Reshaping a minibinder against a DUF2750 protein

A surface crowded with carboxylates poses a chemical problem: water already solvates them well, so a binder must repay the cost of displacing it. The target here, a DUF2750 domain-containing protein from Alteromonadaceae, presents such a surface, with nonpolar side chains among the acids. All structures and binding effects below are inferred by computation, and none is measured.

Target sequence: MQTLDELISLPYERRKQAFVNIIKDTHELWILADQDGAVMLVAEDEDCIPVWPSKETAEVWQDSEWQNCTPRCIKVKDWQERWTNGMLEDDLCVVVFPVPGESAMTMFPDEFDAMLSPP

Starting minibinder: SLARAEELVRGGLDSRRARARLARALAGLSEAEIRRFLRRYRDLIPPAQRAEILARALRAKRRMERNERRRRERGDAAPRYDPGDREDFEALLV

A model of the two together, with the target as the first chain:
């Protein structure tokens, strides 16, 4: 099991794989949110929802622009059944496991679901 | 912005990513400006896609306006998204 510092230091493709591996074991993913909803960011001219594999990896972001948000846990099944459709209707993308100081890479919500549900 | 929207429409709209980016770029304009843009560039926008792009831009515009109102009321709060606007956001969390 990799430490927080090890995970954050991975290049994106490795962080994406670590995300998948972790949530296949836990069946949960994490967002940052307040009473009004999930935090949103802009990447590649797209509105996006960042997701993280654990509470600790999401907490890295709380010290600046999202100081009033808290990590919230969502079961992967509930995400796929309830979040994905709303995001597709609203043209929102997913940003998997962003870290501060890097450009974010986006994927469509249906691509994200497919990544979590290997054949 | 208008300049970004012009760049996107000239780059082609043959992927859903390109169309989503255009709709988002248009959302920063007034509704009248969005409609003028779609008329001005109609030769570059397949007819089947014009109504869809308008609807998506207006949906994104409404979300931007809600977030701007939140920012004014709370200071520099980052934008938020609630996928179940008709339902309580907390009901979507476990």
């Amino acid at each position: 099991m990799q430490t927080l510092d090890e995970l954050i230091s991975l290049p994106y493709e490795r962080r994406k794989q670590a995300f998948v591996n972790i949530i296949k074991d836990t069946h949960e993913l994490w967002i940052l949110a307040d009473q009004d909803g999930a935090v949103m960011l802009v990447a590649e001219d797209e509105d996006c929802i960042p997701v993280w594999p654990s509470k600790e990896t999401a907490e890295v972001w709380q010290d600046s622009e999202w100081q009033n948000c808290t990590p919230r846990c969502i079961k992967v099944k509930d995400w796929q059944e309830r979040w994905t459709n709303g995001m597709l209707e609203d043209d929102l993308c997913v940003v998997v496991f962003p870290v501060p100081g890097e450009s974010a890479m986006t994927m469509f919500p249906d691509e994200f679901d497919a990544m979590l549900s290997p054949p | 912005s208008l300049a970004r929207a012009e760049e996107l429409v000239r780059g082609g709209l043959d992927s859903r990513r390109a169309r989503a980016r255009l709709a988002r770029a248009l959302a920063g304009l007034s509704e009248a400006e969005i409609r003028r843009f779609l008329r001005r560039y109609r030769d570059l926008i397949p007819p089947a896609q014009r109504a869809e792009i308008l609807a998506r831009a207006l949906r994104a515009k409404r979300r931007m306006e809600r977030n701007e109102r939140r920012r004014r009321e709370r200071g520099d709060a980052a934008p938020r998204y609630d996928p179940g606007d008709r339902e309580d956001f907390e009901a979507l969390l476990v």

The 94-residue binder faces the acids with arginines, mostly from helices 2 and 4, then runs a loop along a target strand and ends in helix 5. Each mutant is made from, and compared with, the template, meaning the best design so far. Swaps always refer to the binder.

1. There is reason to expect that R17D+R59M+R80E makes binding much weaker. No reliable pose emerges. In the template, these arginines pair with target Glu46, Glu89, Asp90 and Asp34. Removing positive charges and adding acids plausibly turns attraction into repulsion, though no single swap can be blamed.

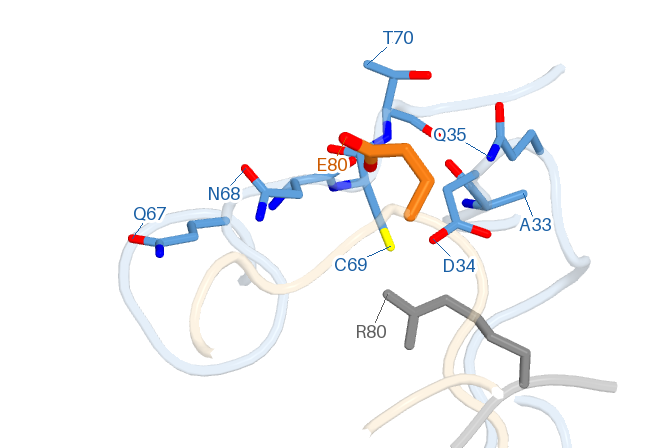
R80E overlaid on the template's pose near target Ala33, Asp34 and Gln35, with the old side chain gray, the new one orange and target residues blue. Here and below, any dashes link polar atoms that lie close in one sampled model; some don't hold up in repeat predictions, and the text doesn't count them.

2. With R80K, the binder is predicted to bind about as before. Lysine keeps the loop's salt bridge to target Asp34 and its packing along Asp36, Gly37 and Val39, so arginine's guanidinium group seems dispensable here. The template stays.

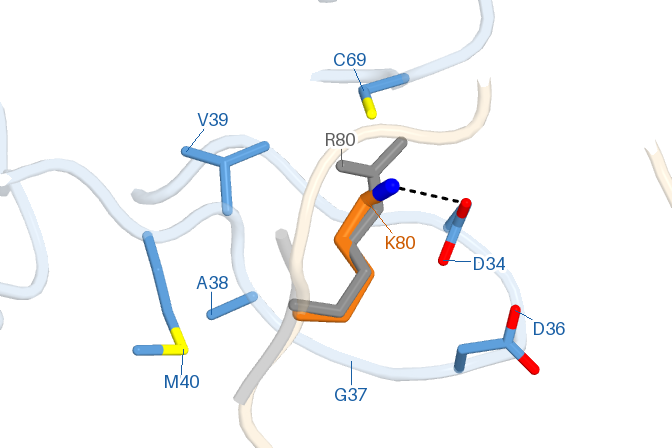
R80K beside target Asp34, Asp36, Gly37 and Val39.

3. Against the target, the R74H form is modelled on a par with the template, which is retained. The shorter, mostly neutral histidine gives up helix 4's salt bridge to target Asp36. Binder Arg86 gains one with target Asp90, which may compensate.

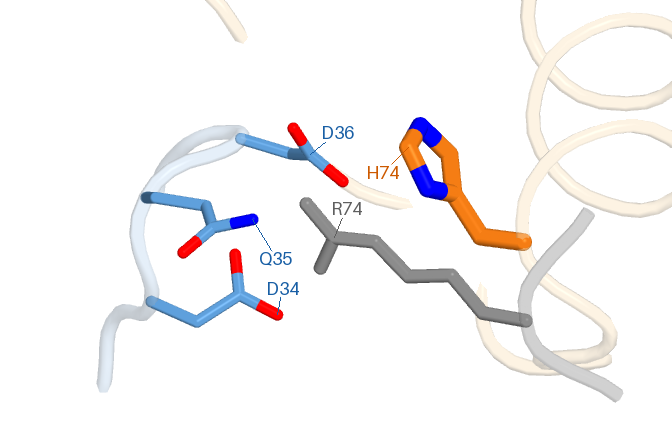
R74H near target Asp34, Gln35 and Asp36.

4. R63Y+R70M+F89Y is expected to weaken binding greatly, and its placement is uncertain. It removes helix 4's salt bridges to target Asp47 and Asp36, and adds a hydroxyl where binder Phe89 lies against target Ala33, Gly37 and Trp83. Either lost charge or a buried polar group could be costly.

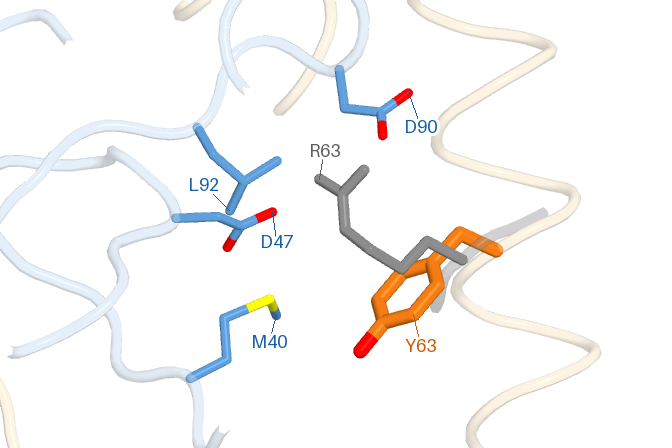
R63Y on the template's pose, with target Met40, Asp47, Asp90 and Leu92.

5. Carrying R17K+R63L+P83V, the binder is predicted to bind far less readily, with no dependable pose. Leucine cannot reproduce binder Arg63's bonds to target Asp47 and the Asp90 backbone. Lysine may miss Arg17's hydrogen bond to target Thr106, and valine replaces a rigid loop proline resting on target Trp83.

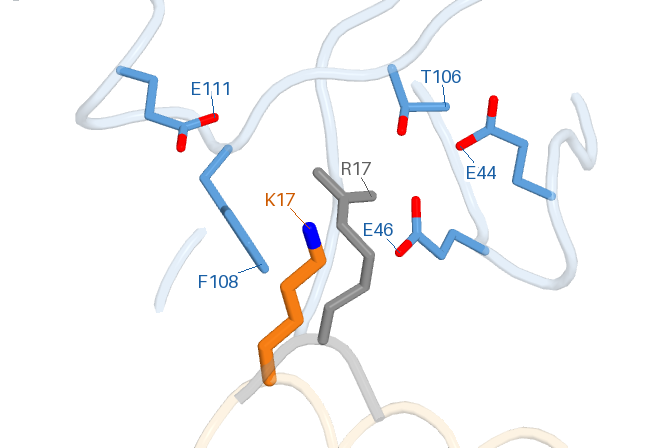
R17K on the template's pose, near target Glu46, Thr106 and Phe108.

6. The R80E+E87Q form performs far worse than the template in the calculations, which cannot place it securely. Glutamine neutralizes the binder's partner for target Arg82, while Glu80 puts an acid beside target Asp34. R80E also appears in mutant 1, which suggests repulsion without isolating it.

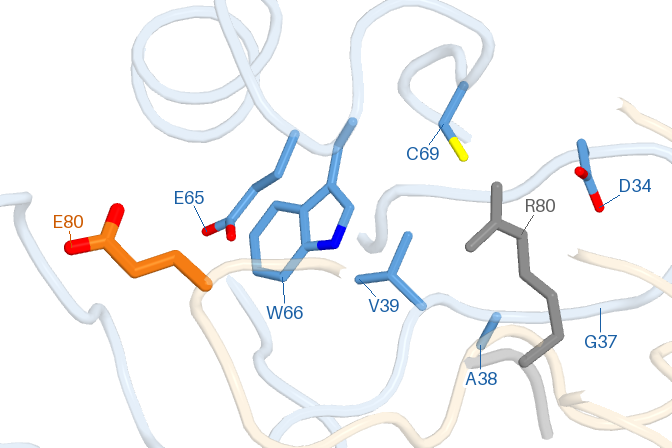
R80E on the template's pose, beside target Asp34, Gly37 and Val39.

7. There is reason to expect that R21A makes binding weaker. From helix 2, binder Arg21 lies across target Glu44, Asp45 and Glu46, pairing with the glutamates and hydrogen-bonding to the Glu44 backbone. Alanine makes no lasting contact. This lone swap argues that the acidic loop favors a long, positive side chain.

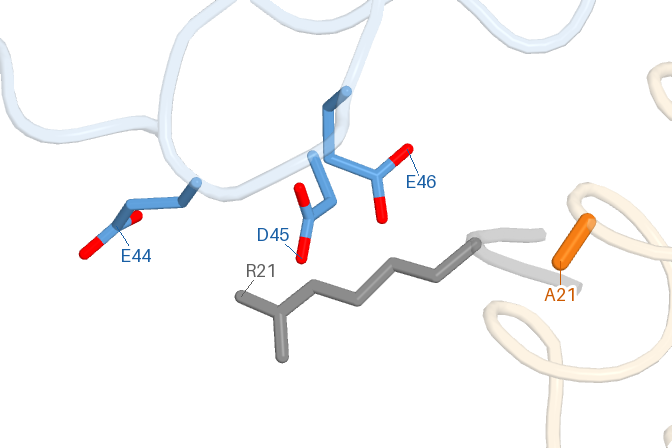
R21A facing target Glu44, Asp45 and Glu46.

8. With R80H+Y81F, the binder is predicted to bind less readily. His80 offers target Asp34 a hydrogen bond in place of a salt bridge. Phe81 still nestles among target Met40, Ile49 and Leu92, but loses tyrosine's hydrogen bonds to Asp90 and the backbone of Gly86 and Met87. The missing hydroxyl is a plausible cause, though histidine may contribute.

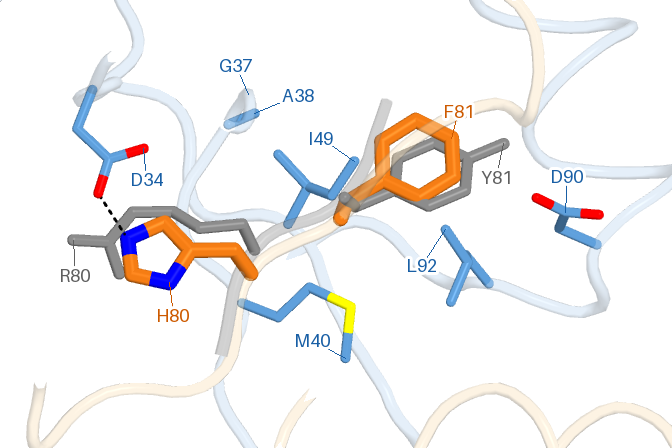
Y81F and R80H with target Asp34, Met40, Ile49, Asp90 and Leu92.

9. The R21V+N67D form is computed to fall far below the template and lacks a trustworthy pose. Valine cannot pair with target Glu44 or Glu46. Binder Asn67 only grazes target Met40, but aspartate there adds negative charge near an acidic surface, perhaps compounding the loss.

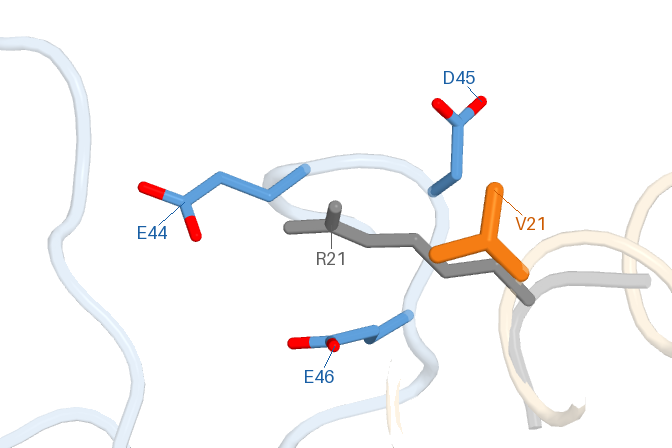
R21V on the template's pose, opposite target Glu44, Asp45 and Glu46.

10. A78G is expected to make binding neither stronger nor weaker. The loop alanine only brushes target Glu65 and Trp66, and glycine makes no stable contact, so the methyl group apparently contributes little. The starting design remains the template.

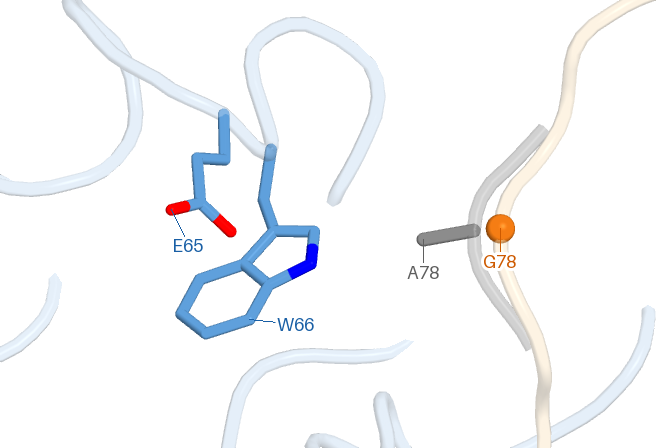
A78G near target Glu65 and Trp66.

11. Given A20L, the binder is predicted to bind more readily. Alanine on helix 2 hardly reaches target Asp91, whereas leucine packs against Glu46, Asp91 and Phe108. It probably fills a gap, covering aromatic surface and the carbon portions of the acids without sacrificing a charge. This mutant becomes the template.

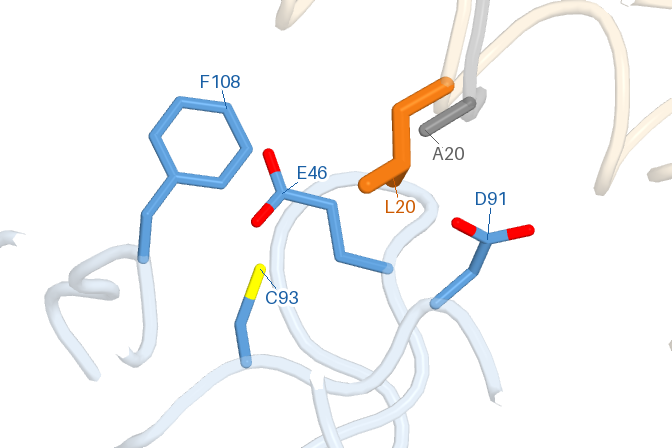
A20L among target Glu46, Asp91, Cys93 and Phe108.

12. The R80L+E90R form outperforms the template in the model and replaces it. Leu80 gives up the salt bridge to target Asp34 but lies along Asp36, Gly37, Ala38 and Val39. On helix 5, Arg90 abandons glutamate's pairing with target Arg72, while binder Asp88 gains contact with target Arg82. Nonpolar packing or the removal of an acid could explain the gain, and the swaps share the credit.

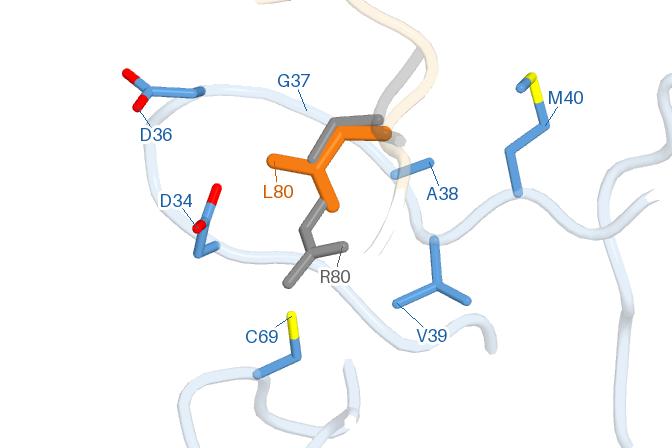
R80L along target Asp36, Gly37, Ala38 and Val39.

13. There is reason to expect that R16S+R21E+D82T makes binding much weaker, with no convincing pose. Serine is too short to replace binder Arg16 against target Phe108 and Asp110, and Glu21 would confront target Glu44 and Glu46 with like charge. Binder Asp82 has little contact to lose.

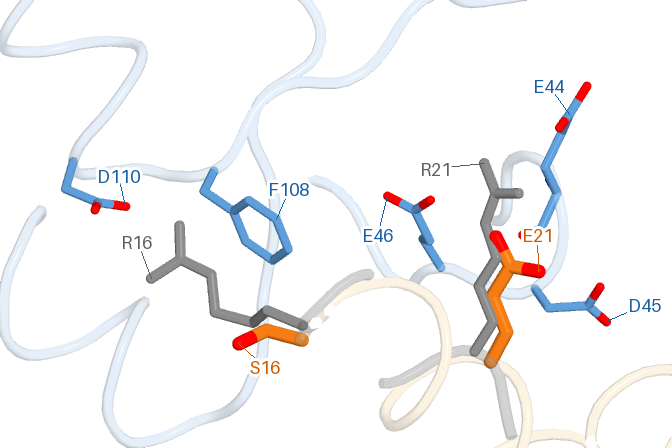
R21E and R16S on the template's pose, with target Glu44, Glu46, Phe108 and Asp110.

14. With R21T+D82G, the binder is predicted to bind far less readily, and its position is unresolved. Threonine is polar but lacks arginine's reach and charge toward target Glu44 and Glu46. Glycine may also loosen the binder's loop. Every replacement of binder Arg21 has fared worse, though only alanine was tried alone.

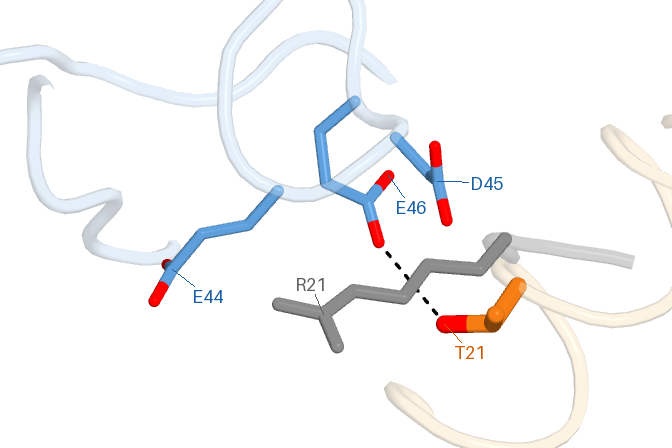
R21T near target Glu44, Asp45 and Glu46.

15. The R4Q+R59K+Y81R form is modelled as far poorer than the template, without a credible pose. Glutamine removes helix 1's salt bridge to target Asp45, and lysine shortens the side chain paired with target Asp91. Arg81 would put a charge where tyrosine's ring meets target Ile49 and Leu92, a probable mismatch.

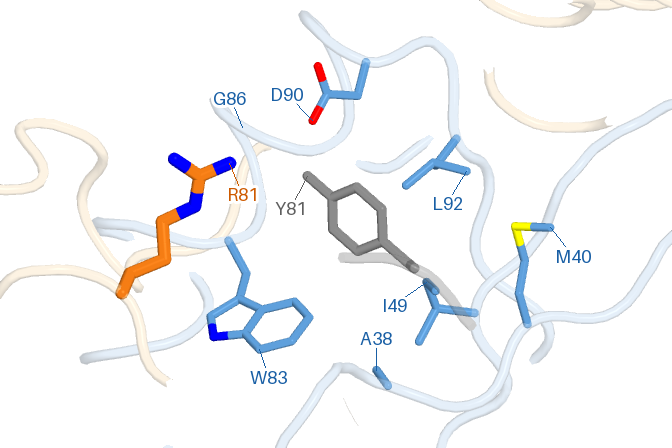
Y81R on the template's pose, among target Ile49, Gly86, Asp90 and Leu92.

16. R4W+R56L+L93I is expected to weaken binding sharply, leaving the pose in doubt. Nonpolar side chains replace the arginines paired with target Asp45 and Asp91, and isoleucine reshapes helix 5's contact with target Gly37 and Trp83. The lost charges are the likelier cause, but that is an inference.

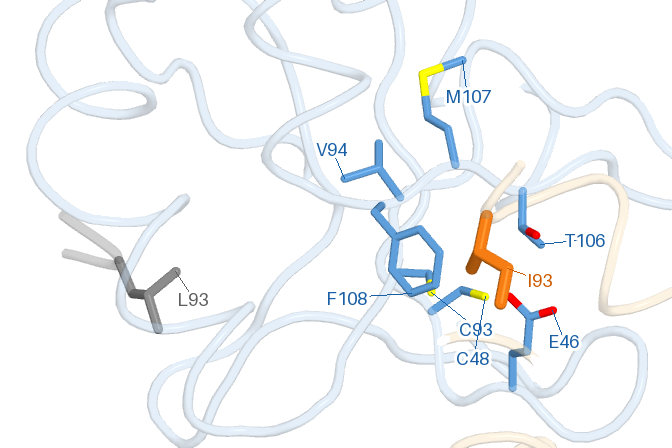
L93I overlaid on the template's pose, with target Glu46, Cys93, Thr106 and Phe108.

17. Carrying A23R+A60V+L93V, the binder is predicted to bind more readily. Neither alanine had a lasting contact. Now Arg23 on helix 2 forms a salt bridge with target Asp91, and Val60 on helix 4 packs against that same residue. Val93 keeps target Trp83 but loses Gly37 and a backbone hydrogen bond to Arg72. Enclosing Asp91 may drive the gain, though no swap is isolated. This mutant becomes the template.

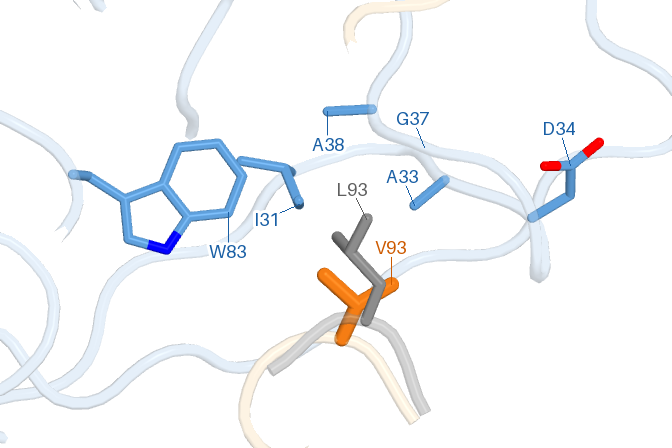
L93V near target Ala33, Gly37 and Trp83.

18. The R56K+R70F+A78G form is computed to perform far worse than the template, which stays. Lys56 preserves arginine's salt bridge to target Asp91 and hydrogen bonds to the Leu88 and Glu89 backbone. Binder positions 70 and 78 scarcely meet the target before or after, and A78G was neutral in an earlier template. The contacts do not explain so large a drop.

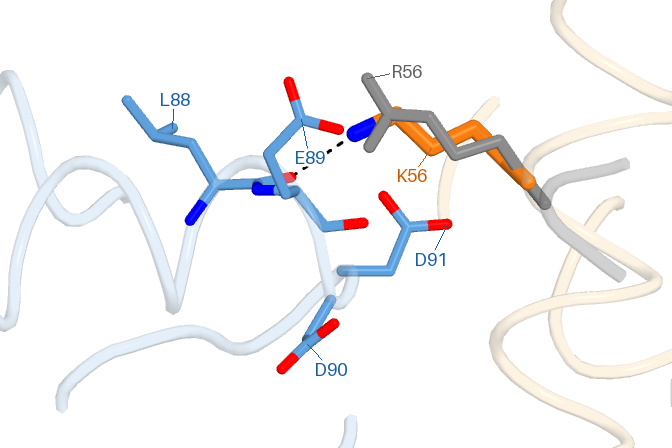
R56K beside target Leu88, Glu89, Asp90 and Asp91.

The best design overall is mutant 17, which carries A20L+A23R+A60V+R80L+E90R+L93V. It is predicted to bind far better than the start, with a confidently modelled interface.

Final minibinder: SLARAEELVRGGLDSRRARLRLRRALAGLSEAEIRRFLRRYRDLIPPAQRAEILARALRVKRRMERNERRRRERGDAAPLYDPGDREDFRALVV

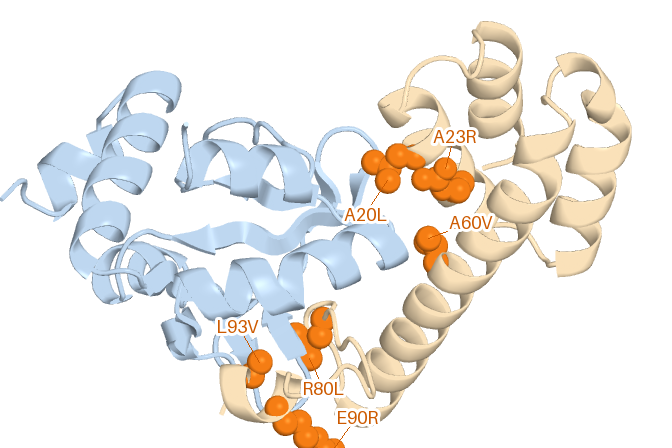
The final complex, with the target pale blue, the binder pale orange and side chains that differ from the start as orange spheres.

For this target, the predictions favor long, positive side chains facing the acids. The clearest case is binder Arg21 against target Glu44 and Glu46. Binder Arg16, Arg17 and Arg24 extend that contact, while Arg23, Arg56, Arg59 and Arg63 engage target Asp47 and the stretch from Glu89 to Asp91, although their individual contributions are untested.

Between these charges, the predictions favor nonpolar packing: binder Leu20 beside target Glu46 and Asp91, Val60 against Asp91, and Phe89, Leu92 and Val93 around target Trp83. In the binder's loop, tyrosine suits position 81, offering a ring to target Met40, Ile49 and Leu92 and a hydroxyl to nearby oxygens. Position 80 accepts arginine or lysine, and leucine alongside E90R.

The predictions disfavor shortening binder Arg21, placing acids opposite the target's acids, and removing several arginines at once. They leave the most room for gains at small residues beside the interface, where a larger side chain can add contact while the existing charge pairs remain.